Q: What is the starting design, and how does it sit? It is an antibody Fv against amoebiasin-2 from Entamoeba histolytica.

Target: AIHILTEKEDHATLHISFNDLIKIQLRTNPSTGYAWNIEYPTDTFSLSQDTIKAEPHPSGMVGFPSIREIQLKPLKVGTTTIKLGYSRPWEKGKEPLRSLTYSVVIR

Starting design: VH: EVQLLESGGGLVQPGGSLRLSCAASGFTFSTYNMSWVRQAPGKGLEWVSSIYAKDGSTYYADSVKGRFTISRDNSKNTLYLQMNSLRAEDTAVYYCARHANKGGGKLGHMDVWGQGTTVTVSS VL: QAVLTQPASLSASPGASASLTCTLRSGISVDDEITYWYQQKPGSPPQYLLRYTSYSSKQQGSGVPSRFSGSKDASANAGILLISGLQSEDEADYYCMIQDGGSWVFGGGTKLTVL

Backbone model:
């Protein structure tokens, strides 16, 4: 199965099977210099996709936001946390404009 | 109880030096980012310097760069500000402040403040 | 141009609302910043009130009454501290702050008088 996480699932707990996938879909505006930075245990997940897609919108609209899509594949069972921050990479030490945390139980 | 207590202020001539100390208690000092903020008599707040817990990185306001040095001693739970080449415009109450985000990577708002120590630079 | 501009003073009656503005200079958008607010009473150190971003819900400091809230005025490029139901103890200096790279920048402060 594929489990979708968006900004709405912040602080949620997700229960998945080892063979499932996680897709994180987040709005982004690259023209501002902000980007999502993801933190996850690399012994627990592998990153299998990291793309930016246009959000679905009516034909002829301009200025519509993009979607950053990150796909994670479990490498082991257990309970873990995925964290994301919306920040500018060159502003180290600055708080992210937005932070997300997902708790994941892999069985 | 979380507390910060500044000391080391006093009267000093222009060109002189002072070292301020800030004794921390009631929390794990080594994991918190710290700052100095000053306030000249009758004036607003001015950030002076910050030090990060994780990597020891330091940052300074342009007004003090090259003259002031922030440091910390985690074994003594103490933050320091070495002030050299003091000028009249350095006259202020100096506050020690703790940033809310522990773990060292991000500063966050300043959630705990000391009562301040007064530095007067006067001929 | 100062990075943050606050009016020097503001007066309001008990029970009314006060709207304290913090205007960011050209080149810095209120939509792209976290605005932090501090209260300072005479003879005391500053105290953290709250922070505001376009994306966040309330981020009140410990013990801060719910009548304090943050918002923005995007057309004026300003952060806003709103205090509803003003009480005499709200008479204080109020500072806004942003983080600019590795540096912190305070506004000049607004003295709020409750008449």
């Amino acid at each position: 199965a594929i489990h979708i996480l968006t900004e709405k699932e912040d602080h949620a707990t997700l229960h998945i099977s080892f063979n499932d996938l996680i897709k994180i879909q987040l709005r982004t505006n690259p023209s501002t210099g902000y980007a999502w930075n993801i933190e996850y245990p690399t012994d627990t997940f592998s990153l299998s996709q990291d793309t930016i897609k246009a959000e679905p919108h009516p034909s002829g609209m301009v200025g519509f936001p993009s979607i950053r899509e990150i796909q994670l594949k479990p490498l082991k069972v257990g309970t873990t946390t995925i964290k994301l921050g919306y920040s500018r990479p060159w502003e180290k030490g600055k708080e992210p404009l937005r932070s997300l945390t997902y708790s994941v139980v892999i069985r | 109880e979380v507390q910060l207590l500044e000391s080391g202020g006093g009267l000093v001539q222009p060109g002189g030096s002072l070292r301020l100390s800030c004794a921390a208690s009631g929390f794990t000092f080594s994991t918190y980012n710290m700052s100095w903020v000053r306030q000249a008599p009758g004036k607003g707040l001015e950030w002076v310097s910050s030090i990060y817990a994780k990597d020891g990185s330091t940052y300074y306001a342009d007004s003090v760069k090259g003259r002031f040095t922030i440091s910390r001693d985690n074994s003594k739970n103490t933050l320091y500000l070495q002030m050299n080449s003091l000028r009249a415009e350095d006259t202020a109450v100096y506050y020690c402040a703790r940033h809310a985000n522990k773990g060292g990577g991000k500063l966050g708002h300043m959630d705990v403040w000391g009562q301040g120590t007064t530095v007067t630079v006067s001929s | 141009q100062a990075v943050l501009t606050q009016p020097a003073s503001l007066s309001a009656s008990p029970g009314a609302s006060a709207s304290l503005t913090c205007t960011l200079r050209s080149g810095i958008s209120v939509d792209d910043e976290i605005t932090y607010w501090y209260q300072q009473k005479p003879g005391s150190p500053p105290q953290y009130l709250l922070r505001y971003t376009s994306y966040s819900s309330k981020q009140q400091g410990s013990g801060v009454p719910s009548r304090f809230s943050g918002s923005k005025d995007a057309s004026a490029n300003a952060g806003i501290l709103l205090i509803s139901g003003l009480q005499s103890e709200d008479e204080a200096d109020y500072y806004c702050m942003i983080q600019d790279g590795g540096s912190w920048v305070f506004g000049g402060g607004t003295k709020l008088t409750v008449l």

A: All structures and outcomes here are computed, and no experiment supports them. Numbering runs sequentially along each chain. Antibody residues are labelled heavy or light, and all others belong to the target.

The Fv sits mainly on the target loop from R88 to P96. E95 forms a salt bridge with light R51 and hydrogen bonds with light Y36 and heavy N101. Light D32 pairs with R88 and light E33 with K94, while light I34, light T53 and light Y55 cover L97 on the adjoining strand.

Q: What does heavy S57D do?

A: It is predicted to improve binding and enters the working design. Neither serine nor aspartate makes a steady target contact at this CDR-H2 position, so contacts do not explain the gain. Attraction to the loop's lysines is one possibility.

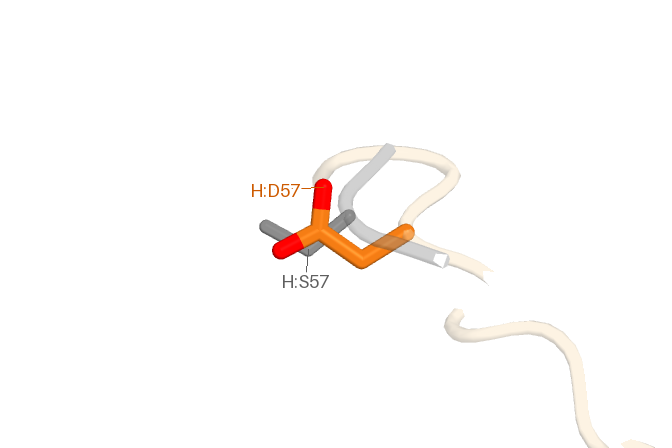
Heavy S57D is shown with the old side chain gray and the new one orange; target residues, blue in close-ups, are too distant to appear. Only one of the repeated predictions is pictured each time, with dashes for its possible hydrogen bonds; some don't hold up in repeat predictions, and the text doesn't count them.

Q: What about heavy N101R, in CDR-H3?

A: Predicted binding is about the same, so the mutation is dropped. In the working design the asparagine no longer holds E95 steadily, and arginine finds no lasting partner despite its reach and charge.

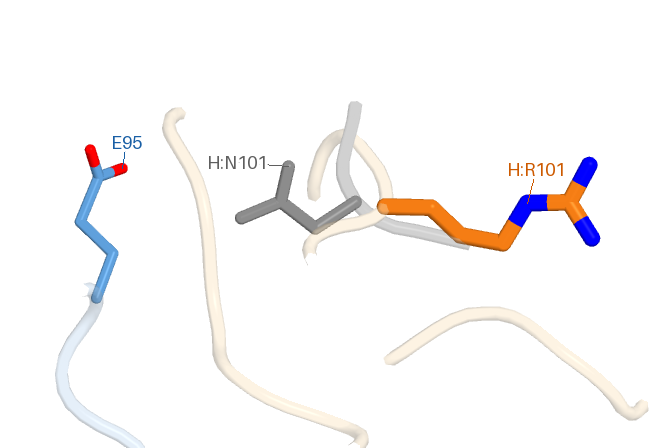
Heavy N101R is shown with target E95.

Q: And heavy K106T, in the same loop?

A: This variant scores above the working design and replaces it. Lysine rests against G93 and E95, and threonine adds K94. A short, neutral side chain may be easier to seat beside a target lysine. Heavy D57 also gains a salt bridge to K92.

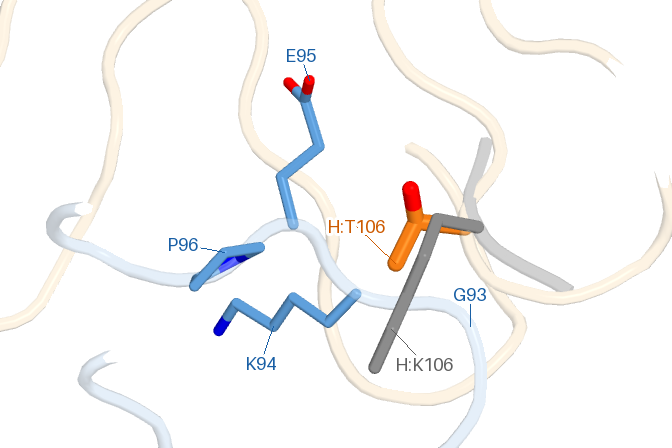
Heavy K106T is shown with target G93, K94, E95 and P96.

Q: How does heavy Y59L/T106F with light D32V/Y55L fare?

A: The combination is predicted to impair binding and is discarded. Heavy F106 extends to P96 and light L55 to Y86, while heavy L59 gives up a faint touch on K92. Light V32 keeps the backbone hydrogen bond to Y34 but cannot pair with R88, and heavy D55 and heavy D57 lose their salt bridges to K92. The added nonpolar contact seems a poor trade for charge pairing, though no single mutation can be blamed.

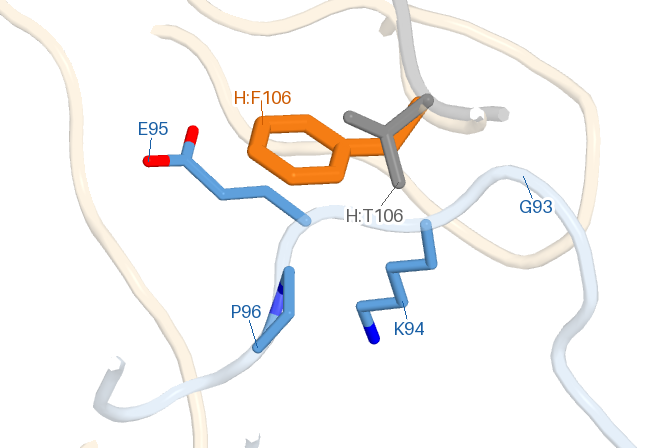
Heavy T106F is shown with target G93, K94, E95 and P96.

Q: What happens with heavy Y52F?

A: It is predicted to be harmless but no help, and the working design stays. Either ring at this CDR-H2 position lies against G93, suggesting that the hydroxyl matters little. Glycine has no side chain, which lets a ring approach the backbone closely.

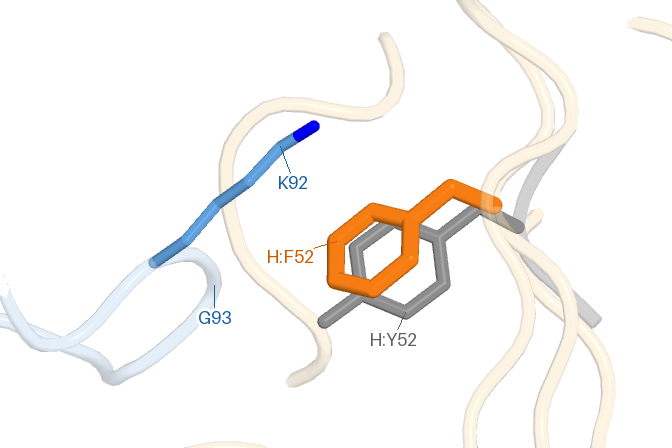
Heavy Y52F is shown with target K92 and G93.

Q: And light Q99F, in CDR-L3?

A: It scores level with the working design and is not kept. Glutamine hydrogen-bonds to the G93 backbone and, through its own backbone, to K94. Phenylalanine loses those bonds but leans on both residues, and light D32 gains a backbone hydrogen bond to K94. These changes may offset each other.

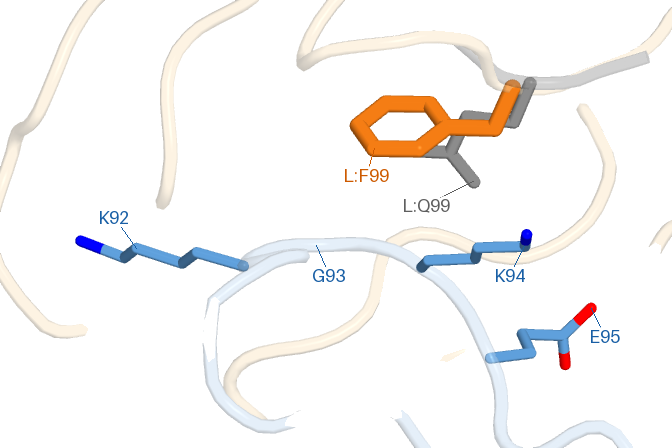
Light Q99F is shown with target K92, G93, K94 and E95.

Q: What about heavy D57S/N101K with light T53S/Q99F?

A: Predicted binding hardly moves, so nothing carries forward. Heavy S57 loses the K92 salt bridge, heavy K101 loses the E95 hydrogen bond that asparagine has regained, and light S53 loses a bond to the L97 backbone. Meanwhile light F99 meets E91, G93 and K94, and light E33 gains a salt bridge to R88, which may compensate.

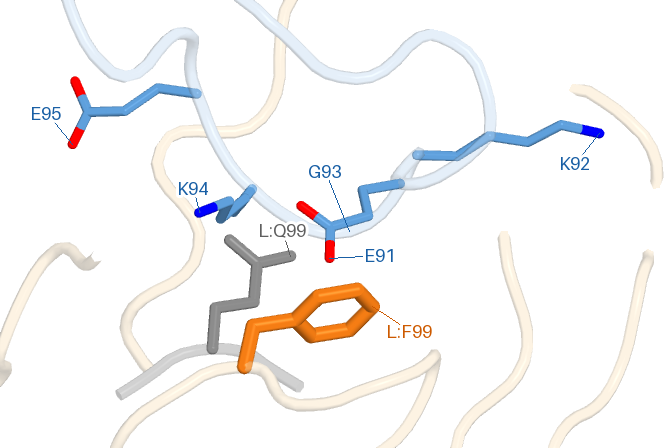
Light Q99F is shown with the target loop from E91 to E95.

Q: How does heavy Y52F/K102R/L107Y with light G101S compare?

A: It is predicted to boost binding slightly and becomes the working design. Heavy R102 forms a salt bridge with E95 where lysine has no steady contact, although heavy N101 lets go of that glutamate. Heavy F52 touches K92 as well as G93, heavy Y107 preserves a backbone-to-backbone hydrogen bond with G93, and light S101 grazes W90, E91 and K92. The new charge pair could contribute, but the gain belongs to the whole set.

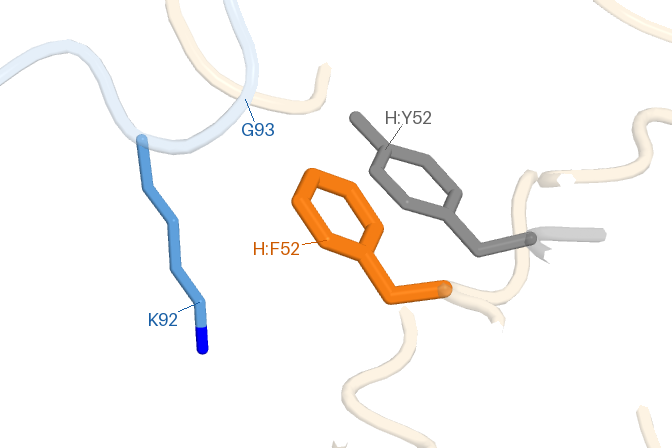
Heavy Y52F is shown beside target K92 and G93.

Q: What comes of heavy T31I/R102K with light Q99F/S101G?

A: The set is predicted to be neutral and is left behind. Heavy K102 now pairs with E95 as arginine does, so either base can make that contact. Heavy position 31, in CDR-H1, has no steady partner before or after. Light F99 trades the backbone bond to K94 for contact with E91, and light G101 loses only glancing contacts.

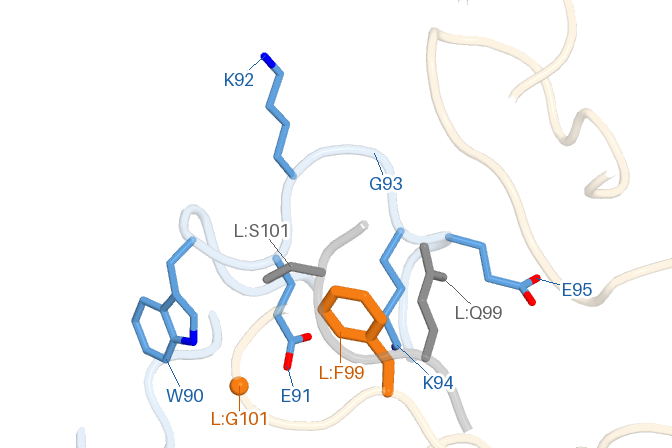
Light Q99F/S101G is shown with the target loop from W90 to E95.

Q: What does heavy D55A do, in CDR-H2?

A: It is predicted to be harmless, with no gain to justify keeping it. Alanine removes a salt bridge to K92, so that pair appears dispensable, perhaps because heavy D57 engages the same lysine.

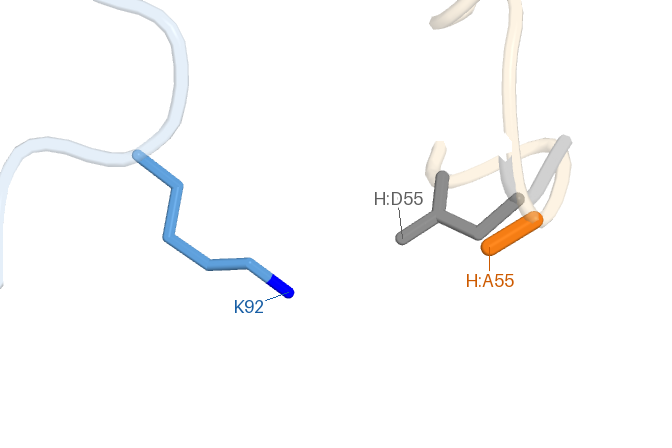
Heavy D55A is shown with target K92.

Q: And light Q99D?

A: This variant scores about even, and glutamine stays. Aspartate still lies against K94 and keeps the backbone hydrogen bond, but its charge yields no salt bridge. Elsewhere heavy R102 releases E95 as heavy N101 regains it.

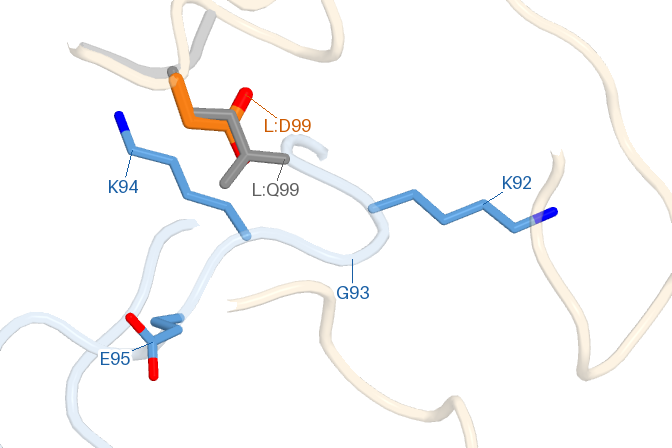
Light Q99D is shown with target K92, G93, K94 and E95.

Q: What about heavy G105Y/G108R with light D32T/T53Y?

A: These mutations are predicted to diminish binding greatly and are discarded. The variant cannot be placed reliably on the target, so its contacts are unknown. In the working design, heavy G105 and heavy G108 skim G93 and E95 respectively, light D32 holds Y34 and R88, and light T53 bonds to the L97 backbone. Bulky replacements might crowd the interface or reshape CDR-H3, and the lost acid might matter, but these causes cannot be separated.

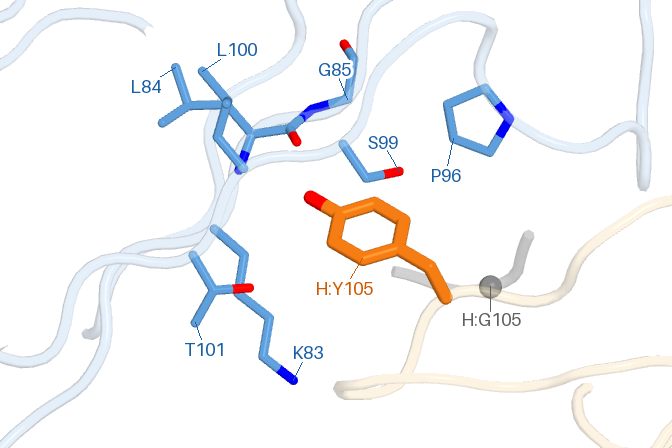
Heavy G105Y is shown with the old binder laid onto the new pose, near target K83 to G85, P96 and S99 to T101.

Q: How does heavy F52Y/R102K with light Q99G/S101G do?

A: Predicted binding is essentially unchanged, and the working design stands. Light G99 nearly leaves K94, but heavy Y52 and the backbones of light G101 and light S103 hydrogen-bond to it. Heavy Y52 also bonds to the K92 backbone, and heavy K102 retains the E95 pairing. The new bonds may balance the loss of the salt bridges to K92.

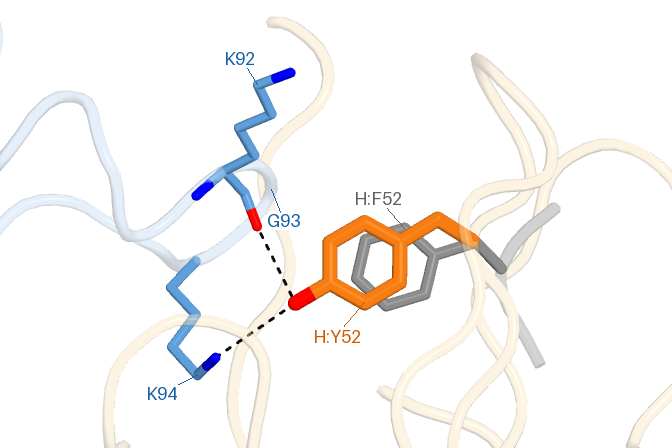
Heavy F52Y is shown with target K92, G93 and K94.

Q: And heavy D55E?

A: It scores neither above nor below the working design and is not adopted. The longer acid keeps the charge but loses the K92 salt bridge, again suggesting that this pair is optional.

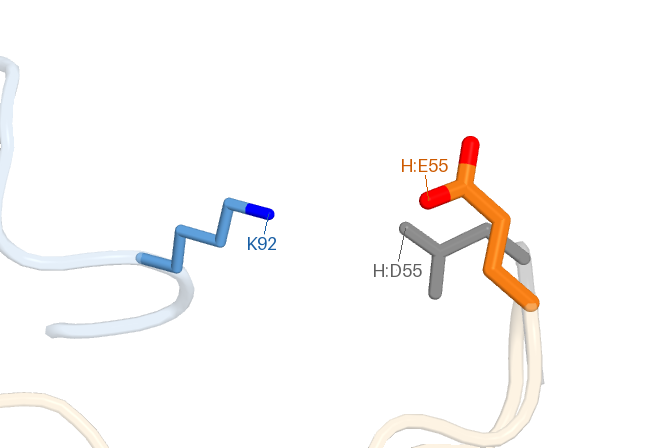
Heavy D55E is shown with target K92.

Q: Which design is best overall?

A: It carries heavy Y52F/S57D/K102R/K106T/L107Y and light G101S. It scores far above the start in predicted binding, and its modelled interface is moderately confident.

Final design: VH: EVQLLESGGGLVQPGGSLRLSCAASGFTFSTYNMSWVRQAPGKGLEWVSSIFAKDGDTYYADSVKGRFTISRDNSKNTLYLQMNSLRAEDTAVYYCARHANRGGGTYGHMDVWGQGTTVTVSS VL: QAVLTQPASLSASPGASASLTCTLRSGISVDDEITYWYQQKPGSPPQYLLRYTSYSSKQQGSGVPSRFSGSKDASANAGILLISGLQSEDEADYYCMIQDSGSWVFGGGTKLTVL

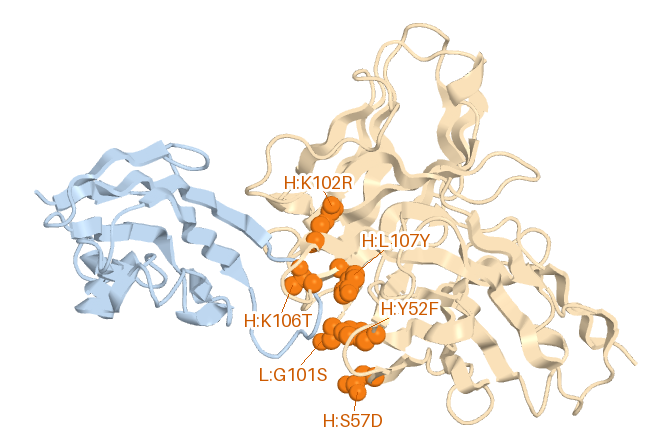
The final complex is shown with the target pale blue, the binder pale orange and side chains that differ from the start as orange spheres.

Q: What does this target want from a binder?

A: The predictions favor complementary charges around the target loop. Acids at light 32 and 33 meet R88 and K94, aspartate at heavy 57 meets K92, and light R51, light Y36 and a base at heavy 102 surround E95. Light I34, light T53 and light Y55 cover L97, though none of these light positions is tested alone.

The clearest individual preferences are aspartate over serine at heavy 57 and threonine over lysine at heavy 106. Tyrosine or phenylalanine serves at heavy 52, the backbone of heavy 107 holds G93, and heavy 55, heavy 101 and light 99 tolerate change.

On the evidence of combined mutations only, the predictions argue against trading charge pairs for hydrophobic contact, and against adding bulk at heavy G105, heavy G108 and light T53 while removing the acid at light 32.